Nanobody substitutions against Spirochaetales Cas2

The binder covers a mostly helical surface of the CRISPR-associated endoribonuclease Cas2 from Spirochaetales, where aromatic and aliphatic side chains lie among charged and polar ones. It is a nanobody (VHH) of 116 residues. All structures and outcomes here are computed, and none comes from a binding measurement.

Target sequence: MIWLVSYDIANPKRLNKVAAYCEKFGLRLQKSTFQIDTEKDILENLLEGLKEIMNRKYDSIVIYPLCEDCRRLSLTDGPNNIINPDEVIFL

Starting nanobody: QVQLVESGGGLVRTGGSLRLSCAASGSISSLDVMKWYRQAPGLQREWIATILDEENTFYASSVEGRFTGSRENEETVYLYLNNLEPEDTAVYYCEVVQPRSHKPYWGQGTQVTVSS

Predicted structure:
């Protein structure tokens, strides 16, 4: 299953550490957004590691599952090409 | 299929130092995340350090500045414990978190005892 992991980290040092940790698990899509193709229990291992770095007072993280149908609908919005699941198009 | 063996624990006086080792065997890679935890009697397991690679090592505030983690290679990490205090007395565990494994792997632990 594909997951979108998006975070808001208030401190630059923690931000860099969170990014470095997430890079072990998945693909960076934007500055604070990762695409991670994994099982939920493996994703929970990532979350445990992130909680050790993050400050719960100032930092936040949101994780959305992406179903296959949802991805396929996004792929049909392109001009003349179906979006490759391994690629993300920024408008 | 990773096995972890911690070593280097022992009895040391307050202010002393120790080097703990964690040796991994089996299906290990440089992408795997190595961590140190400790558990004092009657307390919950406490996170101590996360070693991502040579440039990215993170520490709990309780030990930052006193403990240093390092990765010797894919299979071996160290934890240097300096300026030890009686409150540092615990069993120290290493953990491997693999980005594609369902469960992390743990060692059996090594005892550190700090006498006053």
């Amino acid at each position: 299953m594909i997951w979108l992991v998006s975070y808001d980290i208030a401190n630059p040092k923690r931000l860099n550490k969170v990014a470095a940790y997430c890079e072990k698990f998945g693909l960076r899509l934007q500055k604070s957004t990762f695409q991670i193709d994994t099982e939920k229990d493996i994703l929970e291992n990532l979350l445990e590691g992130l909680k050790e770095i993050m400050n719960r007072k100032y930092d936040s993280i949101v994780i959305y599952p992406l179903c296959e149908d949802c991805r396929r609908l996004s792929l049909t919005d392109g001009p003349n090409n179906i979006i490759n699941p391994d690629e993300v198009i920024f408008l | 299929q990773v096995q972890l063996v911690e070593s280097g624990g022992g009895l040391v006086r307050t202010g002393g130092s120790l080097r703990l080792s964690c040796a991994a065997s089996g299906s290990i890679s440089s992408l795997d995340v190595m961590k140190w935890y400790r558990q004092a009697p009657g307390l919950q397991r406490e996170w101590i350090a996360t070693i991502l690679d040579e440039e990215n090592t993170f520490y709990a505030s309780s030990v930052e500045g006193r403990f240093t983690g390092s990765r010797e290679n894919e299979e071996t990490v160290y934890l240097y414990l300096n300026n030890l205090e009686p409150e540092d007395t615990a069993v120290y565990y290493c953990e491997v978190v693999q980005p594609r494994s369902h469960k992390p792997y743990w060692g059996q632990g090594t005892q550190v005892t700090v006498s006053s």

Residues are numbered sequentially along each chain, without an antibody numbering scheme. Each mutant is made from and compared with the parent, meaning the best design up to that point. Substitutions are always in the binder.

Mutant 1. What Lys35 to Tyr, Leu52 to Tyr and Asn56 to Met do together is sharply reduce predicted binding. In the parent, Lys35 of CDR1 forms a salt bridge with target Glu52 and a hydrogen bond with Tyr21. In CDR2, Leu52 rests against target Ala20, Tyr21 and Lys24, while Asn56 only grazes Ala20. The mutant cannot be placed reliably on the target. Lost charge pairing and crowding are both plausible causes.

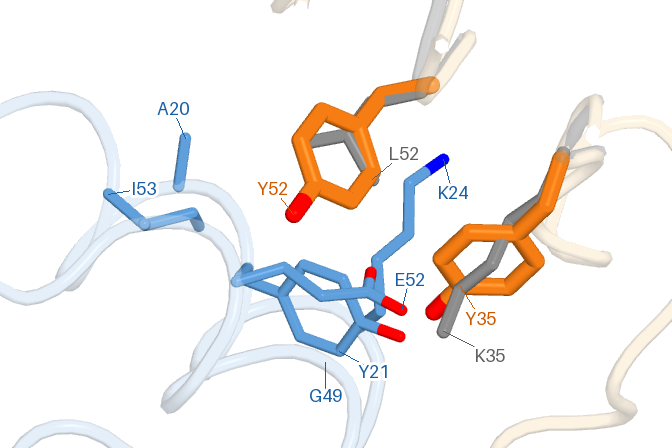
Leu52 to Tyr and Lys35 to Tyr, overlaid on the parent's pose near target Tyr21, Lys24 and Glu52, with old side chains gray, new ones orange and target residues blue. Each close-up shows one of several predicted models, with close polar atoms joined by dashes; the text goes by what most predictions agree on, which may be fewer bonds.

Mutant 2. With Ser101 to Gly, the binder is predicted to be tighter than the parent. This CDR3 serine makes only glancing contact with target Ile42 and Asn45, whereas the glycine's backbone hydrogen-bonds to Asn45. Glycine allows backbone angles that other residues resist, which may help the loop settle. This mutant becomes the parent.

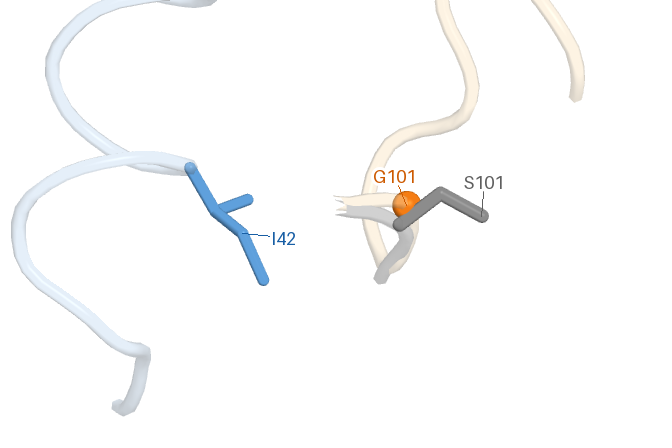
Ser101 to Gly, beside target Ile42.

Mutant 3. Phe58 to Met, Pro99 to Gly and Pro104 to Ser: a worse binder, by prediction. Met58 in CDR2 keeps the phenylalanine's contacts with target Lys17 and Ile53. In CDR3, Gly99 gives up most of the proline's packing against target Lys24 and Phe25, and position 104 stays marginal. Removing both prolines may loosen the loop, though no substitution is isolated.

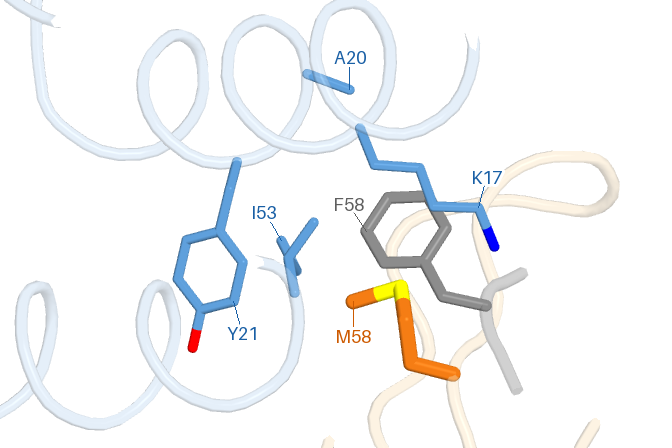
Phe58 to Met, with target Lys17, Ala20, Tyr21 and Ile53.

Mutant 4. As far as predicted binding goes, Leu52 to Glu is severely detrimental. The leucine lies against target Ala20, Tyr21 and Lys24, and its backbone hydrogen-bonds to Lys24. With glutamate, no dependable complex emerges. Despite the nearby lysine, the site appears to need nonpolar packing, and a carboxylate would be costly to bury there.

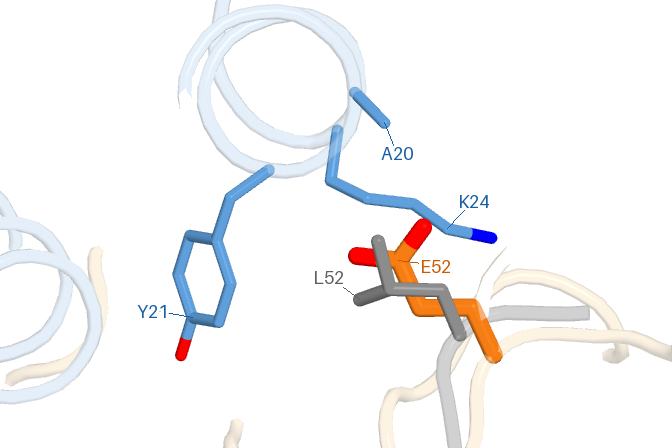
Leu52 to Glu, overlaid on the parent's pose by target Ala20, Tyr21 and Lys24.

Mutant 5. Phe58 to Trp and Gly101 to Leu together lower the expected affinity. The larger ring still meets target Lys17 and Ile53 and also reaches Tyr21. Leu101, however, lacks the backbone hydrogen bond to target Asn45, and binder His102 slips off target Asp41 and Ile42. A disturbed CDR3 may outweigh the extra aromatic contact, but either substitution could be responsible.

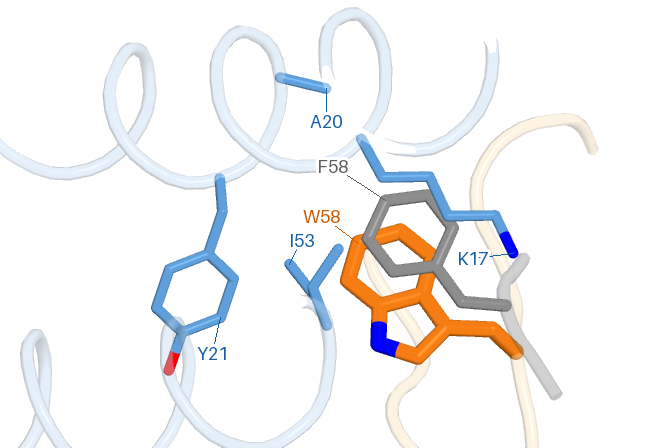
Phe58 to Trp, among target Lys17, Ala20, Tyr21 and Ile53.

Mutant 6. The Lys35 to Phe mutant is predicted to bind far more loosely than the parent. Phenylalanine can supply neither the salt bridge to target Glu52 nor the hydrogen bond to Tyr21, and the binder's position becomes uncertain. Since this substitution stands alone, it points to the lysine's charged tip as an anchor.

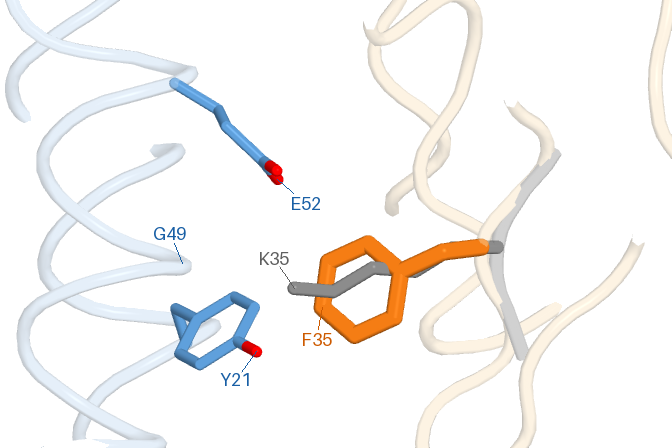
Lys35 to Phe, overlaid on the parent's pose near target Tyr21, Gly49 and Glu52.

Mutant 7. Phe58 to Leu: a weaker binder in the model. Leucine still touches target Lys17 and Ile53, but binder Lys35 and Thr50 lose their packing against target Tyr21, as does binder Leu52 against target Lys24. The broad, flat ring may help seat the neighbouring residues in a way that leucine cannot.

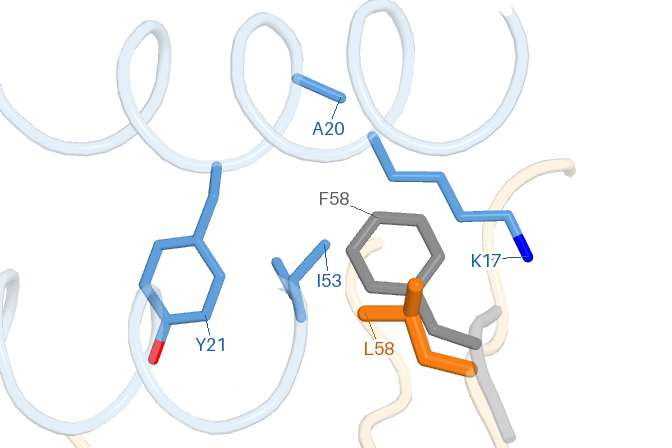
Phe58 to Leu, with target Lys17, Ala20, Tyr21 and Ile53.

Mutant 8. For predicted binding, Leu52 to Ile with Pro104 to Gln is strongly detrimental. Ile52 keeps the packing against target Ala20, Tyr21 and Lys24 but loses the backbone hydrogen bond to Lys24. Gln104 gains a hydrogen bond to target Asn45, while those from binder Tyr37, Gly101 and His102 disappear. Isoleucine's branch near the backbone may shift the fit, although these contacts do not fully explain so large a drop.

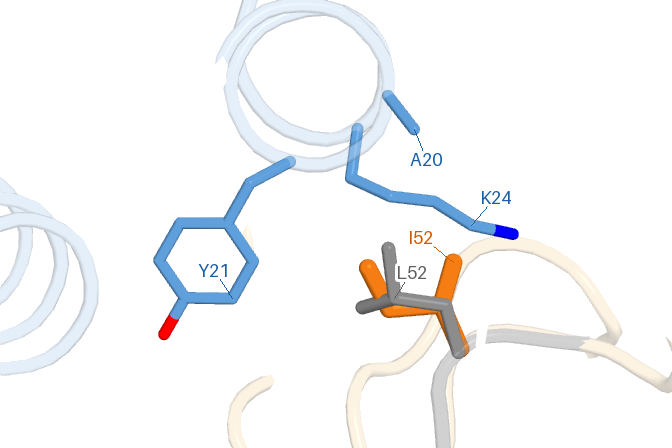
Leu52 to Ile, against target Ala20, Tyr21 and Lys24.

Mutant 9. What Pro99 to Lys does is reduce predicted binding. The proline touches both Lys24 and Phe25 of the target, and the lysine keeps only Phe25. A positive charge close to target Lys24 may be unwelcome.

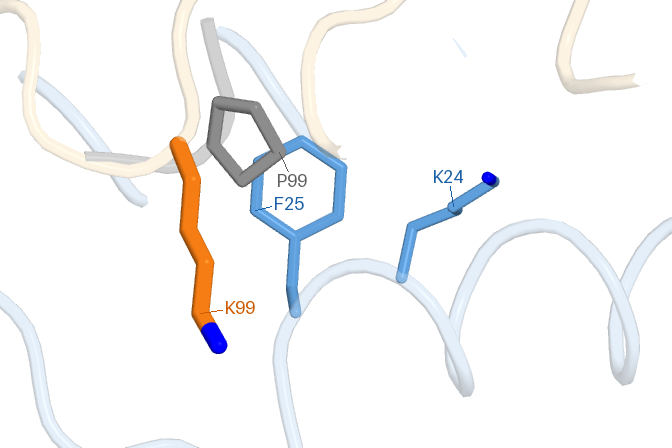
Pro99 to Lys, next to target Lys24 and Phe25.

Mutant 10. With Val33 to Ile and Lys35 to Phe, the binder is expected to be much looser than the parent. Val33 in CDR1 normally sits against target Tyr21, but this mutant finds no trustworthy placement. Phe35 has the same effect alone, so little can be learned about Ile33 except that it offers no rescue.

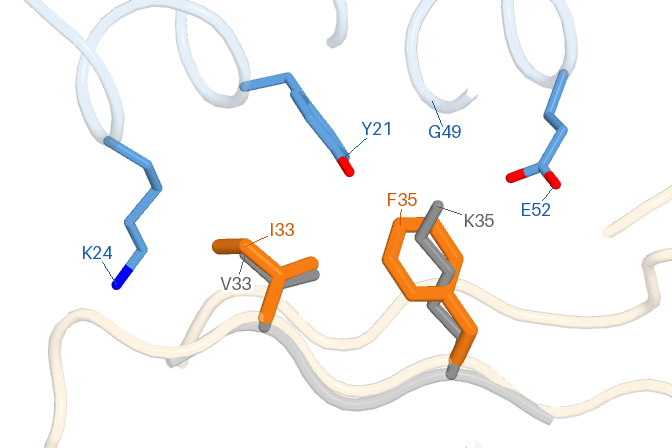
Lys35 to Phe and Val33 to Ile, overlaid on the parent's pose by target Tyr21, Lys24 and Glu52.

Mutant 11. Pro99 to Ile and Pro104 to Ile: a better binder, as computed. Ile99 preserves contact with target Lys24 and Phe25, and Ile104 lies against target Ile42 and Asn45, where the proline only brushed Asn45. Binder Val33 also reaches target Phe25. Added nonpolar packing seems to outweigh the loss of hydrogen bonds from binder Gly101 and His102. Both substitutions are carried forward.

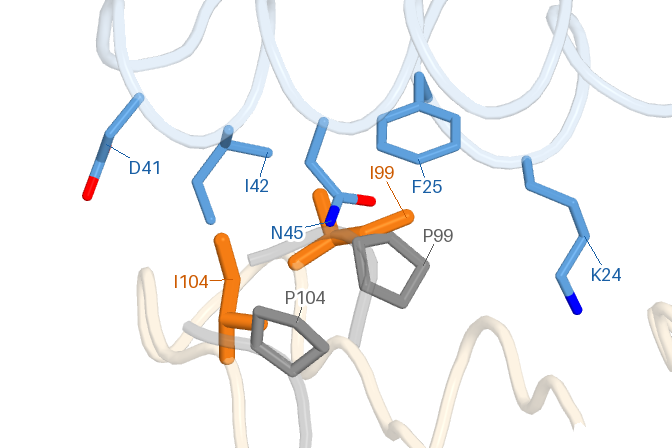
Pro99 to Ile and Pro104 to Ile, with target Lys24, Phe25, Ile42 and Asn45.

Mutant 12. In terms of modelled binding, Phe58 to Asp is highly detrimental. The ring that covers target Lys17 and Ile53 gives way to a short acid, and no convincing complex forms. Any attraction to Lys17 apparently cannot replace the nonpolar contact.

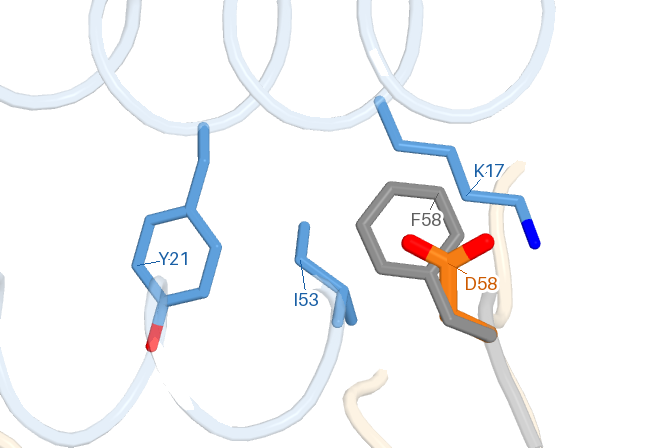
Phe58 to Asp, overlaid on the parent's pose near target Lys17, Tyr21 and Ile53.

Mutant 13. Met34 to Phe, Thr57 to Ile and His102 to Gln together boost predicted binding. In the parent, His102 rests only on target Glu39. Gln102 lies against Thr38, Glu39 and Ile42, and its flexible polar side chain suits a hydrogen bond that forms to the Glu39 backbone. Positions 34 (CDR1) and 57 (CDR2) have no persistent target contact before or after, so Gln102 is the most visible explanation, though indirect effects remain possible. All three enter the parent.

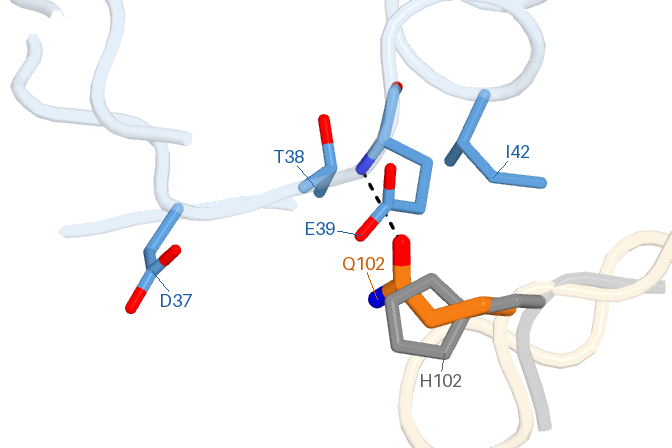
His102 to Gln, beside target Asp37, Thr38, Glu39 and Ile42.

Mutant 14. The mutant carrying Leu52 to Gly, Ile99 to Arg and Lys103 to Arg is predicted to be far looser than the parent. Its placement is unresolved. Gly52 removes the side chain covering target Ala20, Tyr21 and Lys24, and Arg99 brings a charge to the contact with Phe25. Either could matter more than the mild change at CDR3 position 103, which scarcely reaches target Ile42.

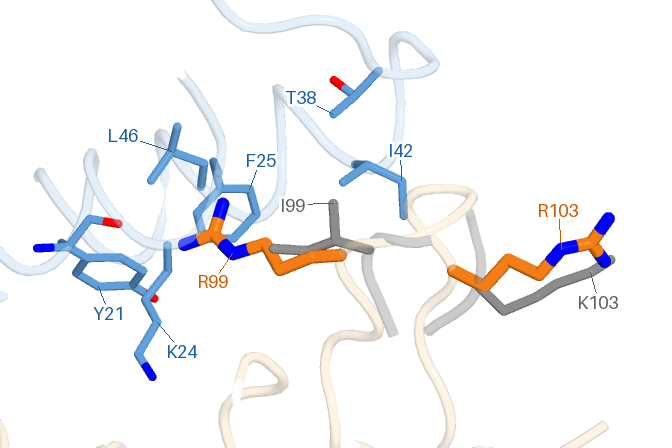
Ile99 to Arg and Lys103 to Arg, overlaid on the parent's pose near target Lys24, Phe25 and Ile42.

Mutant 15. Leu52 to Ala, Ile99 to Leu and Gln102 to Tyr: a much worse binder, by prediction. The model cannot settle on a binding mode. Alanine is probably too short to fill the leucine's place by target Tyr21, and tyrosine may not reproduce the glutamine's fit at Glu39. Leu99 is a conservative change beside target Phe25, but its own effect is unknown.

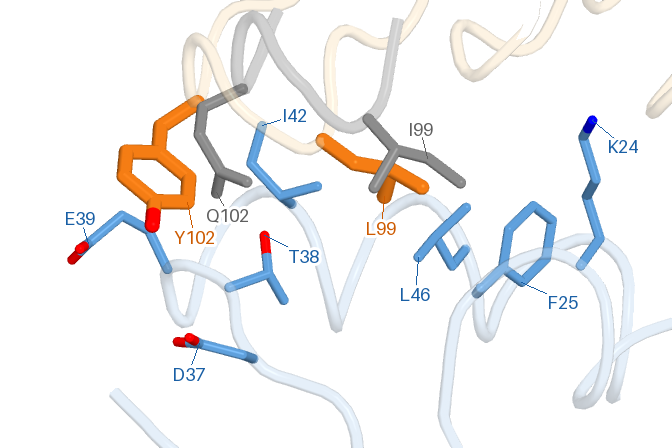
Gln102 to Tyr and Ile99 to Leu, with target Phe25, Thr38, Glu39 and Ile42.

Mutant 16. As far as expected affinity goes, the combination of Lys35 to Thr, Asn56 to Tyr and Val97 to Tyr is very detrimental. No credible complex results. Threonine cannot form the salt bridge with target Glu52, and Tyr97 may crowd the space by target Phe25 and Ile42 that this CDR3 valine occupies. Asn56 has only fleeting contact with target Ala20 to lose.

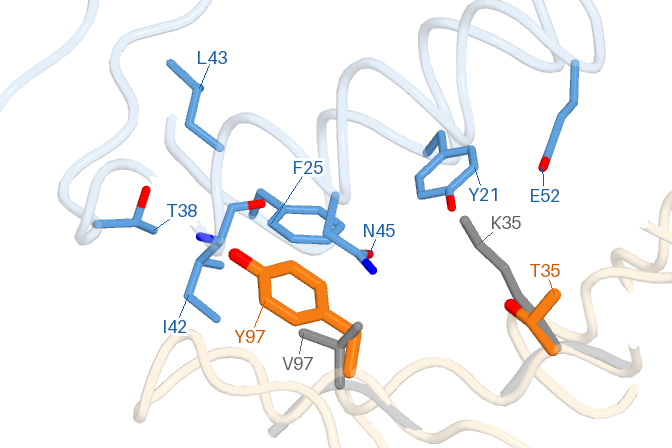
Val97 to Tyr and Lys35 to Thr, overlaid on the parent's pose among target Tyr21, Phe25, Ile42 and Glu52.

Mutant 17. What Lys35 to Tyr, Leu52 to Glu and Val97 to Ser do is greatly weaken modelled binding. The docking is again uncertain. Glu52 in the binder is enough for that in mutant 4, and here the salt bridge to the target's own Glu52 is removed too. Serine probably covers target Phe25 and Ile42 less well than valine, but its share cannot be separated.

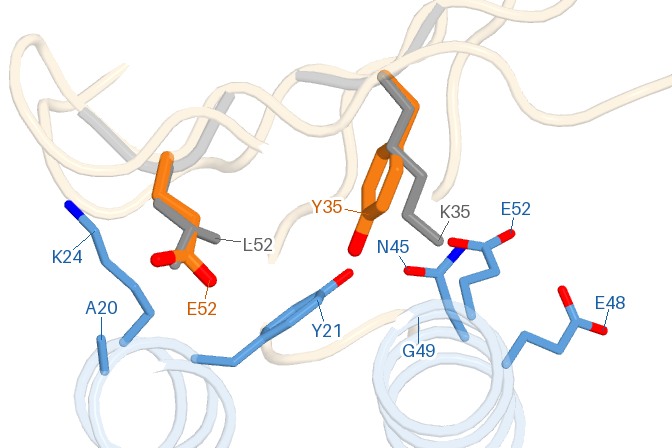
Leu52 to Glu and Lys35 to Tyr, overlaid on the parent's pose near target Ala20, Tyr21, Lys24 and Glu52.

Mutant 18. With Phe58 to Gly, predicted binding is far looser than in the parent. No side chain remains to cover target Lys17 and Ile53, and the binder has no well-defined position. Taken with the milder loss for leucine, this suggests that nonpolar bulk is needed here and that the ring supplies it better.

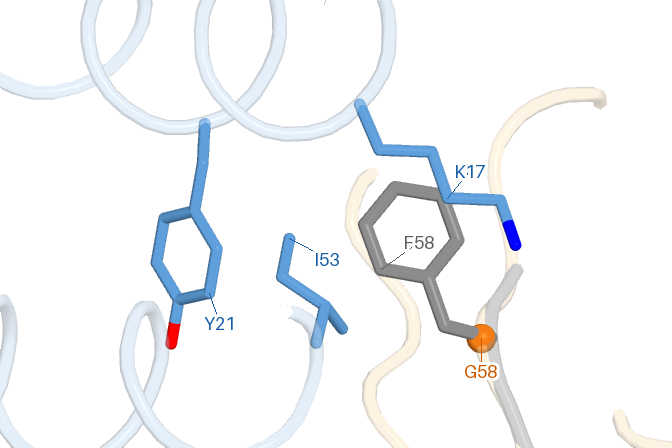
Phe58 to Gly, overlaid on the parent's pose by target Lys17, Tyr21 and Ile53.

Mutant 19. Glu95 to Leu: a poorer binder in the prediction. The glutamate, at the base of CDR3, hydrogen-bonds to target Asn45, which leucine only skims. Leucine has no polar group to offer the asparagine's amide, and that probably accounts for the loss.

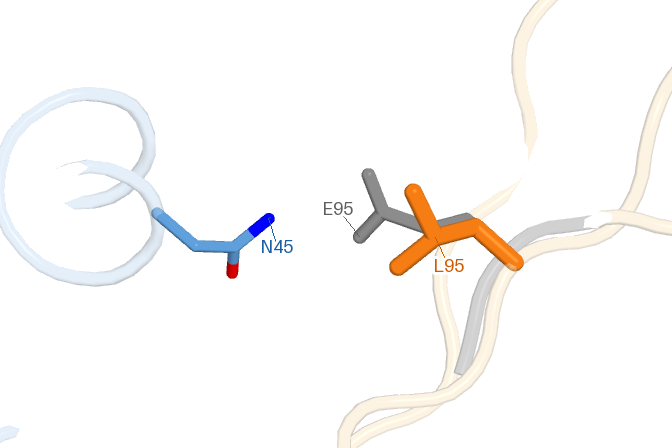
Glu95 to Leu, next to target Asn45.

The best design overall is mutant 13, which has a confidently modelled interface and is predicted to bind far better than the starting nanobody. It carries Met34 to Phe, Thr57 to Ile, Pro99 to Ile, Ser101 to Gly, His102 to Gln and Pro104 to Ile.

Final nanobody: QVQLVESGGGLVRTGGSLRLSCAASGSISSLDVFKWYRQAPGLQREWIATILDEENIFYASSVEGRFTGSRENEETVYLYLNNLEPEDTAVYYCEVVQIRGQKIYWGQGTQVTVSS

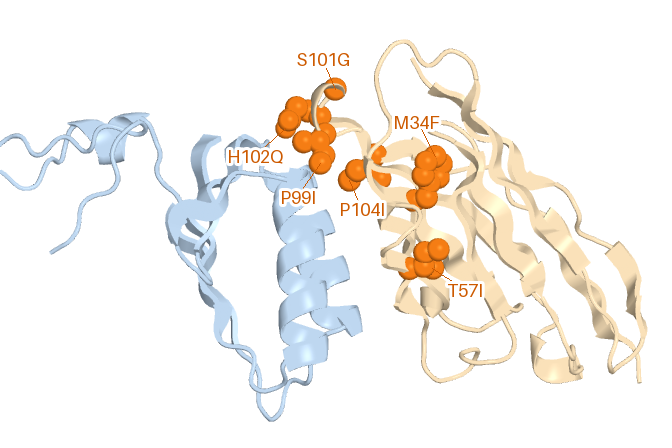
The final complex, with the target pale blue, the binder pale orange and the side chains that differ from the start as orange spheres.

Against this target, the predictions favor keeping three binder residues in particular. Lys35 supplies a long, positive side chain for target Glu52 and Tyr21, Leu52 fits against Ala20, Tyr21 and Lys24, and Phe58 lays a ring over Lys17 and Ile53. Every mutant altering one of them is predicted to bind worse, and each position is also tested alone. Around them, the binder's framework residues Tyr37 and Trp47 hydrogen-bond to target Glu52, and binder Asp53 pairs with target Lys24.

In CDR3, the predictions favor aliphatic side chains at 97, 99 and 104 to cover target Phe25 and Ile42, glycine at 101, and a hydrogen-bonding partner at 95 for Asn45. Glutamine at 102 appears to suit the Glu39 backbone, although it, like both CDR3 isoleucines, is tested only in combination. The changes to avoid are removing the charge at 35, placing an acid at 52 or 58, shrinking either of those side chains, and putting a positive charge at 99.